Side-chain replacements in a nanobody against MazF

The starting design was a nanobody modelled against MazF, an mRNA interferase from the Rhizobium/Agrobacterium group. All structures and binding effects described here were computed, not measured. Residues are numbered sequentially along each chain, without an antibody numbering scheme.

Target: MKRGDVVTVILSSDLGKPRPAVVVQTDSMTESQLRTLLVCPITSFSSGPSIFRVPVEPTSTNGLKLQSEVMVDKISPASRQRIGDVIGTFDDVTMRRVERSMALALGFAG

Starting nanobody: QVQLQESGGGLVQAGGSLRLSCAASGYTSSTPPMGWYRQAPGKEREFVAAIYSESDTSYADSVKGRFTISRDNAKNTVYLQMNSLKPEDTAVYYCAARISTYSSDLYWGQGTQVTVSS

The predicted pose of the binder on its target:
């Protein structure tokens, strides 16, 4: 599992439905003894335009089935037991857009 | 074939305790996320507790502080310790397991009745 992988995850408090998410943490953090990974959930429901939401089209390589948004505003830790399989990966262009949105959300970009 | 078998239900006085057990069989890999749901007559089934790992458990607000979920991986068994029981806890309690992260479906046990008398 590496940065940019699209995974299934359960982020609800119950045994809810798995949802797609993208791994956004650096690979050295994934290889660490930390028990959680940082992910951004992916939704097919649009809440309107936002610089904290990154639109993505479904492709055979990213594993998505519908036009979707990466919800950078909902970045969350998830325990490894909540994370299912890797269903795809984002390309470098998509990941740069996610990274730019995260930098804005966290106040690192001017 | 995945099978979930609940036990430990029964009749108890308000303020009493019960321990429910759910033995799981029929899967060959990692310990799946498991939990408990309950359904009172005429109501929808509701979440009670879930366990993803010993450090990742969750509870419905109505049971926090009174119920404790735990797991014995060697026995493939999940427990629900129910303390300070109230008449409102009366329900059929169902064990549930998430065997696949690709499916929205849960595997369910047959249920065990818990009745709390006042």
């Amino acid at each position: 599992m590496k940065r940019g992988d699209v995974v299934t995850v359960i982020l609800s408090s119950d045994l809810g439905k798995p949802r797609p998410a993208v791994v956004v943490q650096t690979d050295s953090m994934t290889e660490s003894q930390l028990r959680t990974l940082l992910v951004c959930p992916i939704t097919s429901f649009s809440s309107g335009p936002s610089i904290f939401r990154v639109p993505v089209e479904p492709t055979s390589t990213n594993g998505l089935k519908l036009q979707s948004e990466v919800m950078v505003d909902k970045i969350s830790p998830a325990s490894r037991q909540r994370i299912g399989d890797v269903i795809g990966t984002f390309d470098d262009v998509t990941m740069r857009r996610v990274e730019r949105s995260m930098a804005l959300a966290l106040g690192f970009a001017g | 074939q995945v099978q979930l078998q609940e036990s430990g239900g029964g009749l108890v006085q308000a303020g009493g305790s019960l321990r429910l057990s759910c033995a799981a069989s029929g899967y060959t890999s990692s310990t799946p996320p498991m939990g408990w749901y309950r359904q009172a007559p005429g109501k929808e089934r509701e979440f009670v507790a879930a366990i993803y790992s010993e450090s990742d458990t969750s509870y419905a607000d109505s049971v926090k502080g009174r119920f404790t979920i735990s797991r014995d991986n060697a026995k493939n068994t999940v427990y629900l310790q129910m303390n300070s029981l109230k008449p409102e806890d009366t329900a059929v309690y169902y064990c549930a397991a998430r065997i696949s992260t690709y499916s929205s479906d849960l595997y369910w046990g047959q249920g065990t009745q818990v009745t709390v008398s006042s």

The nanobody sat around a MazF loop running from Ile10 to Pro18. Its framework Tyr37, CDR2 Tyr52 and Ser58, and CDR3 Arg98 hydrogen-bonded to the loop's backbone, while Ala50, Tyr52 and Leu106 lay against the target's Leu15. Nearby, CDR2 Asp56 hydrogen-bonded to MazF Ser79 and formed a salt bridge with MazF Arg82, in a helix.

The first candidate combined Pro33Asp in CDR1 with Tyr102Phe in CDR3, and the calculation strongly disfavored it. Pro33 had grazed MazF Leu15 and Gln81, and Tyr102 had rested on MazF Asp85 and Ile87. No reliable pose emerged, leaving the effects of the new charge and the missing hydroxyl unresolved.

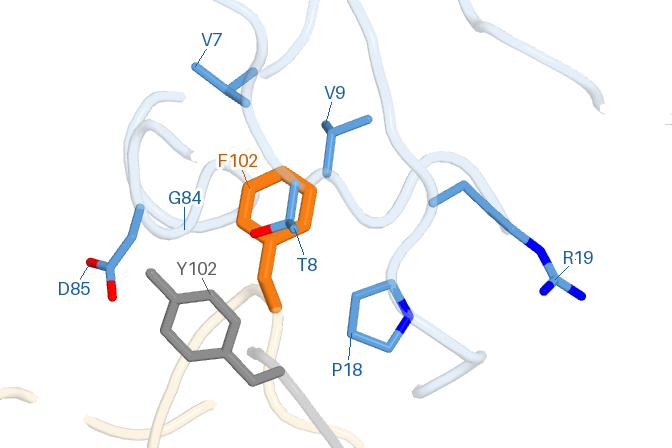
Tyr102Phe laid onto the earlier pose near MazF Gly84 and Asp85, with the old side chain gray, the new one orange and target residues blue. In every panel, a dashed line is a polar contact in that particular model; the text follows the consensus of the predictions, so the two can differ.

With Tyr52Arg and Ser104Thr, computed binding fell sharply. Tyr52 had touched MazF Ile10, Leu15, Gln81 and Arg82, and Ser104, in CDR3, had touched MazF Lys17. The candidate could not be placed with confidence. An arginine may suit this partly hydrophobic, partly positive patch poorly, though neither replacement was tested alone.

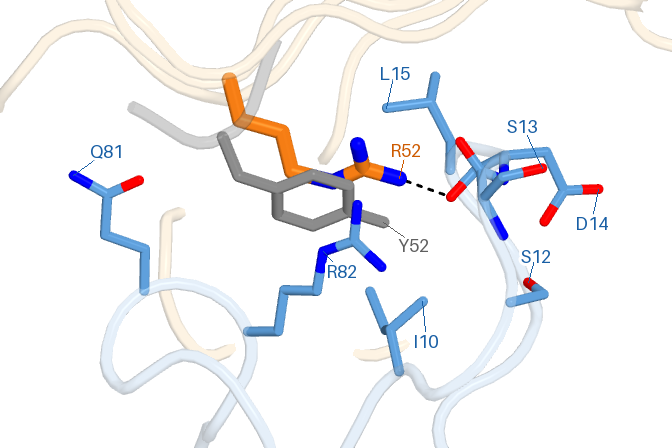
Tyr52Arg beside MazF Ile10, Leu15 and Arg82.

Pro33Gln alone was predicted to be very harmful, and it gave no dependable pose. Proline's faint contacts do not explain so large an effect; its compact, rigid ring may help to shape CDR1.

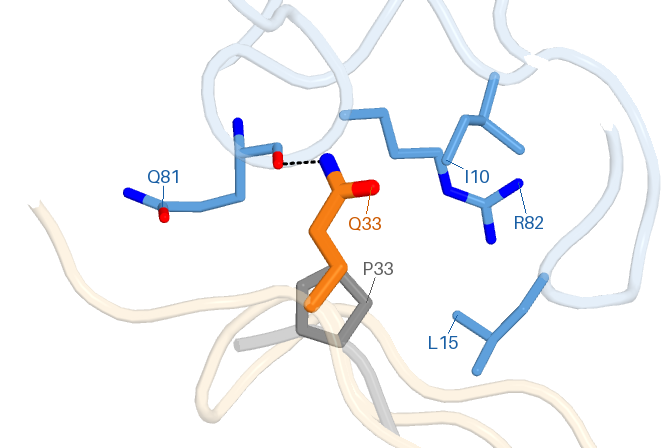
Pro33Gln near MazF Leu15 and Gln81.

Ser104Trp was favored by the calculation. Where serine had met only MazF Lys17, tryptophan hydrogen-bonded to the target's Thr8 and spread over Ile10, Pro18, Arg82, Ile83 and Gly84. The nanobody's Thr101 lost its hold on MazF Thr8 and Gly84, and Arg98 left MazF Pro18, but the broad indole ring apparently more than compensated by covering nonpolar surface. This became the best design so far.

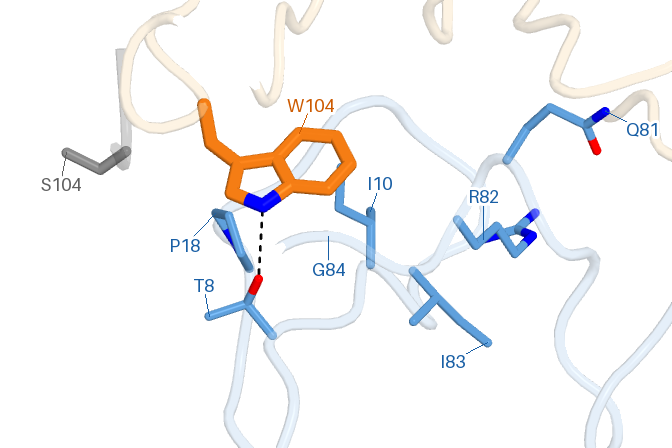
Ser104Trp among MazF Thr8, Ile10, Pro18 and Ile83, with the old binder laid onto the new pose.

A candidate carrying Thr31Ser in CDR1 and Asp56Ser was expected to be a much weaker binder, and its placement was uncertain. Thr31 had only brushed MazF Gln81. Losing Asp56 was the likelier cause, since serine cannot supply the charge that paired with MazF Arg82.

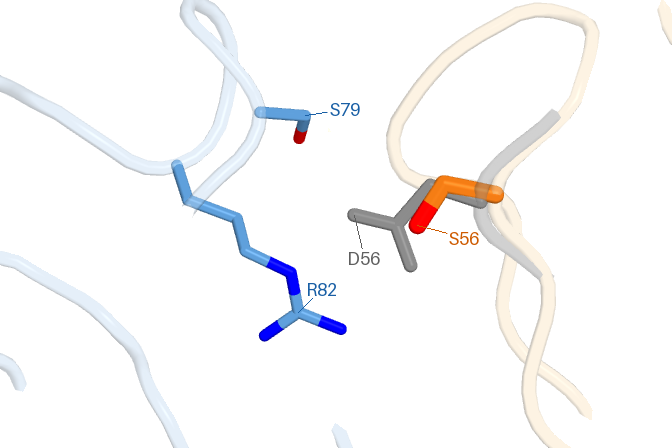
Asp56Ser laid onto the earlier pose beside MazF Ser79 and Arg82.

Thr31Val with Ser53Gly in CDR2 left computed binding about the same. Val31 made no lasting contact, and Gly53 skimmed MazF Gln81 as serine had. The pose shifted, adding backbone hydrogen bonds from nanobody residues 54 and 55 to that glutamine but loosening contacts with MazF Ser13 and Ser79. Gains and losses seemed to cancel, and the pair was not kept.

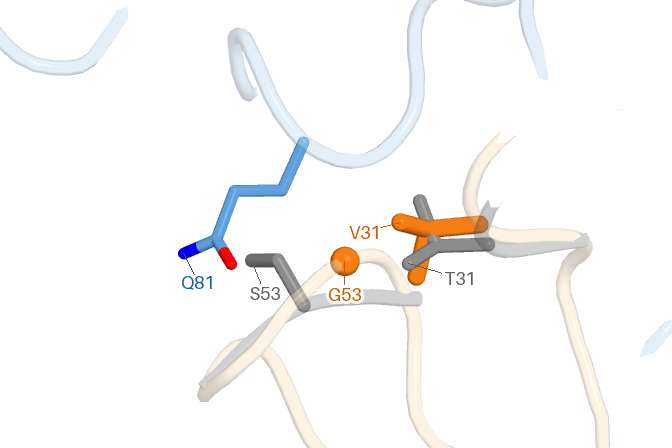
Ser53Gly and Thr31Val near MazF Gln81, with the old binder laid onto the new pose.

Computed binding went up with Ser58Asn and the CDR3 replacement Ser100Arg. Asn58 preserved serine's hydrogen bond to the backbone of MazF Ser13, although framework Phe47 lost touch with that residue. Arg100 settled against MazF Gly84, which serine had scarcely reached, and its charge plausibly suited the adjacent Asp85. Their contributions could not be separated, and both joined Trp104 in the best design so far.

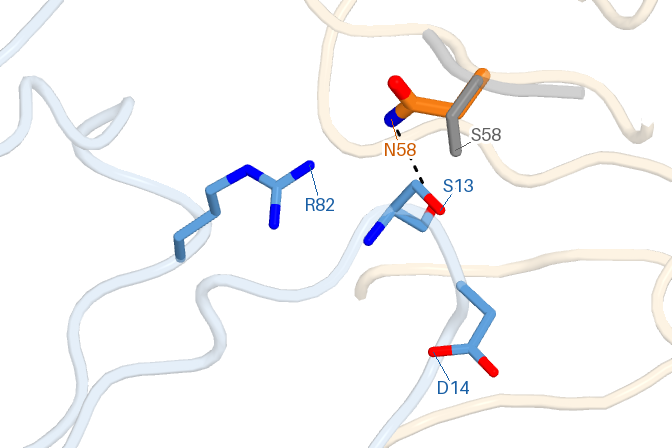
Ser58Asn beside MazF Ser13, Asp14 and Arg82.

The calculation disfavored Ala50Phe with Tyr52Leu. Phe50 extended alanine's contacts to MazF Ser13 and Arg82, but Leu52 gave up tyrosine's contacts with MazF Ile10 and Leu15 and its hydrogen bond to the Asp14 backbone. The nanobody's Asp56 also parted from MazF Ser79. Extra bulk at position 50 seemed a poor substitute for a ring at 52.

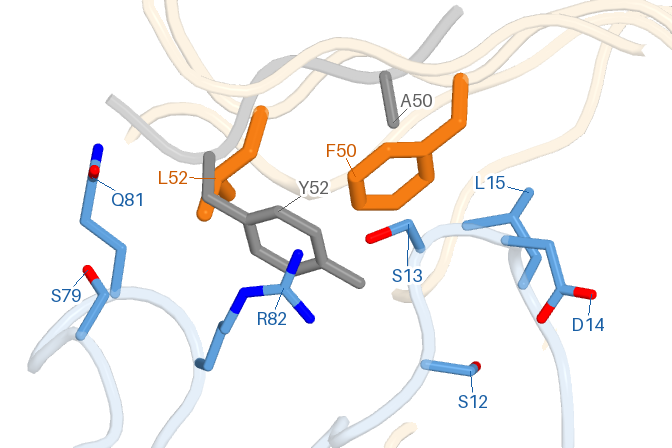
Tyr52Leu and Ala50Phe near MazF Asp14, Leu15 and Arg82.

Ser55Met and Asn58Met, both in CDR2, were together predicted to be harmful. Position 55 stayed at the fringe of MazF Arg35. Met58 still touched MazF Ser13 but, lacking a polar donor, lost the hydrogen bond to its backbone, which may account for the decline.

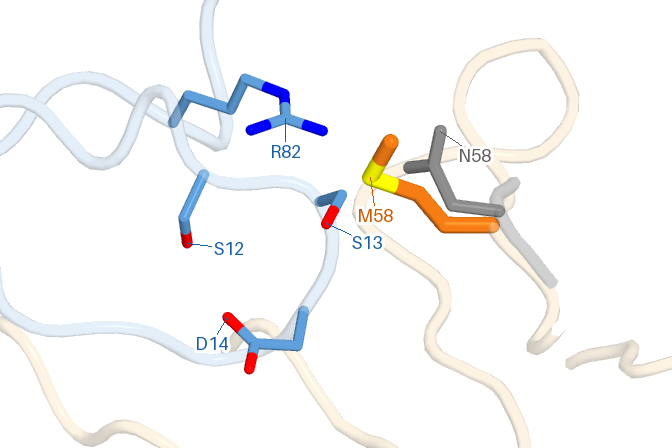
Asn58Met beside MazF Ser13.

Tyr52Phe with Asp105Arg in CDR3 was expected to give a stronger binder. Phe52 remained against MazF Ile10, Leu15 and Arg82, while the hydrogen bond to Asp14 and the contact with Gln81 disappeared, suggesting that the ring mattered more than the hydroxyl. Position 105 had no persistent contact before or after, so the contacts leave the gain unexplained. Both replacements were carried into the best design so far.

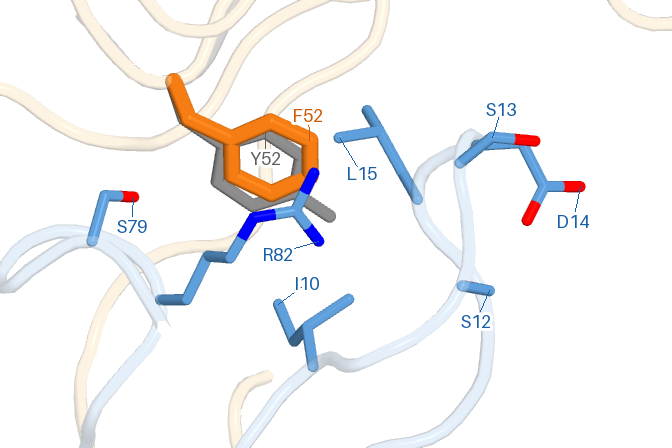
Tyr52Phe among MazF Ile10, Leu15 and Arg82.

Pro33Lys lowered computed binding. Lysine reached further than proline, touching MazF Ile10 and Arg82 and hydrogen-bonding to the backbone of Gln81 and Ile83. However, the nanobody's Asn58 lost its bond to MazF Ser13, Arg100 left MazF Gly84, and Trp104 traded its bond to MazF Thr8 for one to Asp85. The long side chain apparently unsettled better interactions than it added.

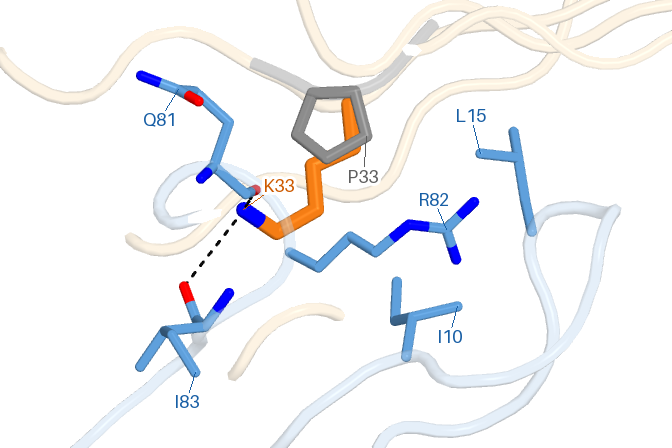
Pro33Lys near MazF Ile10, Gln81, Arg82 and Ile83.

Ser53Phe with Asn58Tyr was heavily disfavored, and no trustworthy pose was found. Large rings replaced a serine at the edge of MazF Gln81 and the asparagine bonded to MazF Ser13. Either might have crowded CDR2 against the target.

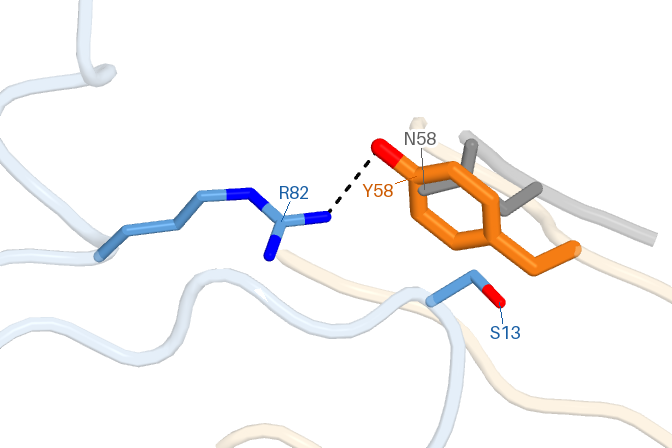
Asn58Tyr near MazF Ser13 and Arg82.

Computed binding dropped steeply with Asp56Gln and Leu106Lys. Neutral Gln56 lost the salt bridge and hydrogen bond, hardly reaching MazF Arg82 or Ser79. Lys106 exchanged hydrophobic contact with MazF Leu15 for a bond to its backbone, and Arg98 stopped resting on that leucine. Either loss could have been costly.

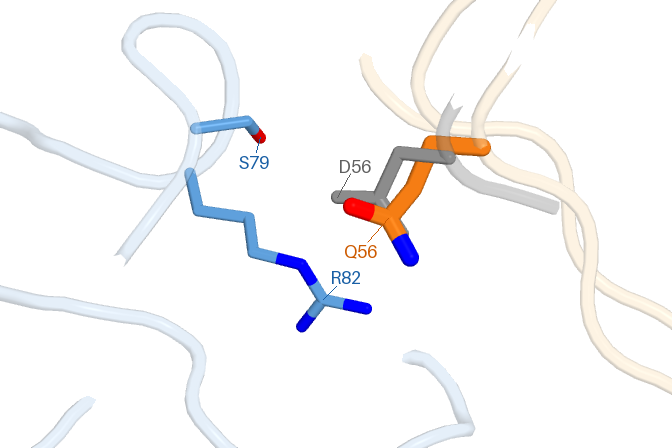
Asp56Gln beside MazF Ser79 and Arg82.

Phe52Tyr with Asn58Asp was expected to bind far more weakly. The restored tyrosine hydrogen-bonded to the backbone of MazF Ser12 and Leu15, while Asp58 gained a salt bridge with MazF Arg82 but lost the Ser13 bond. The nanobody's Tyr37 and Leu106 both came away from MazF Leu15. Since tyrosine had been tolerated earlier, aspartate, which cannot donate a hydrogen bond, was the likelier cause.

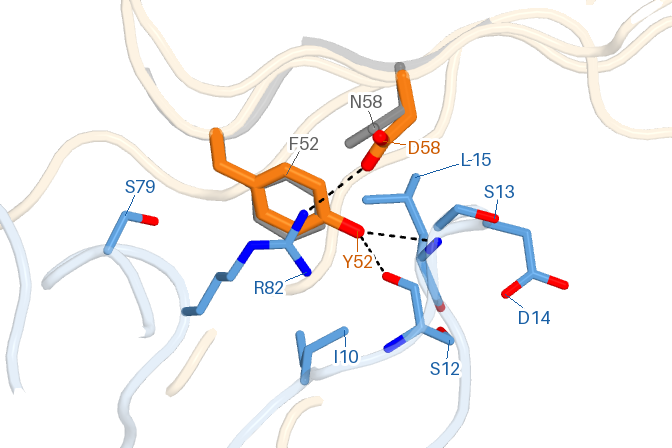
Phe52Tyr and Asn58Asp near MazF Ser12, Ser13, Leu15 and Arg82.

On its own, Asn58Tyr was predicted to be very harmful. Tyrosine touched MazF Ser13 without bonding to its backbone, while Tyr37 lost its packing against MazF Leu15 and Trp104 against MazF Ile83. As with methionine and aspartate, the backbone bond was missing, and the ring's bulk may also have disturbed the wider fit.

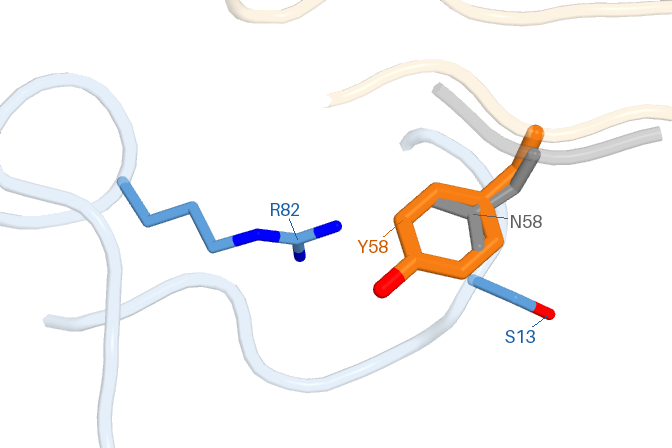
Asn58Tyr beside MazF Ser13 and Arg82.

Ser55Thr with Arg98Leu sent computed binding far down. Thr55, like serine, only skirted MazF Arg35. Leu98 kept contact with MazF Ile10 but could not reproduce arginine's hydrogen bonds to the backbone of Leu15 and Gly16. The nanobody's Asn58 and Trp104 lost contacts too, suggesting that Arg98 steadied the whole interface.

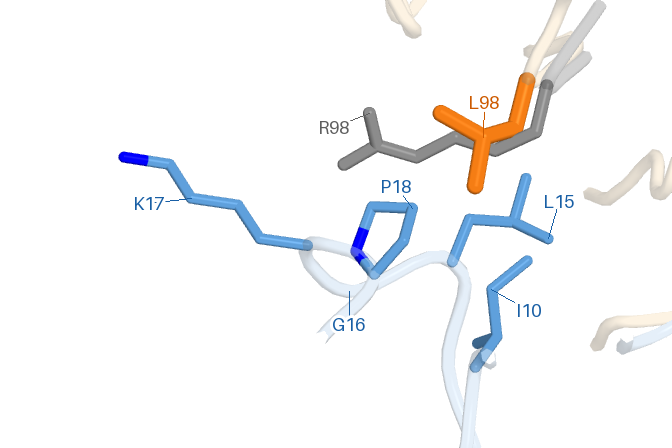
Arg98Leu beside MazF Ile10, Leu15 and Gly16.

The best design overall carried Tyr52Phe, Ser58Asn, Ser100Arg, Ser104Trp and Asp105Arg, and was expected to be a much stronger binder than the starting nanobody. In its confidently predicted interface, Arg100 also hydrogen-bonded to the backbone of MazF Gly84 and formed a salt bridge with Asp85.

Final nanobody: QVQLQESGGGLVQAGGSLRLSCAASGYTSSTPPMGWYRQAPGKEREFVAAIFSESDTNYADSVKGRFTISRDNAKNTVYLQMNSLKPEDTAVYYCAARIRTYSWRLYWGQGTQVTVSS

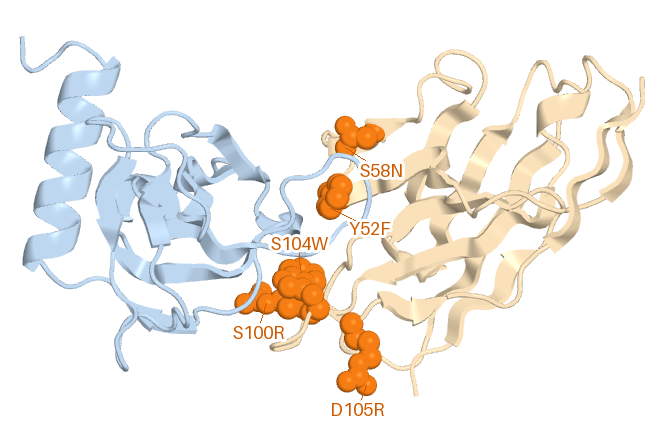
The whole final complex, with MazF pale blue, the nanobody pale orange and side chains that differ from the start as orange spheres.

The predictions favor a binder that covers MazF's nonpolar side chains while hydrogen-bonding to the exposed backbone of its loop. Tryptophan at nanobody position 104, the only gain traced to a single replacement, covers the target's Ile10, Pro18 and Ile83. An aromatic ring at 52 and leucine at 106 suit MazF Leu15. The loop backbone calls for donors: Tyr37, Arg98 and a small, neutral residue such as asparagine or serine at 58. Aspartate at 56 complements MazF Arg82, and arginine at 100 complements MazF Asp85, although these preferences rest on paired replacements.

The predictions argue against replacing the nanobody's Pro33 with polar or charged residues, placing bulk or negative charge at 58, neutralizing Asp56, or removing the donors of Arg98. Above all, they disfavor new contacts that come at the expense of the hold on MazF Ser13 and Leu15.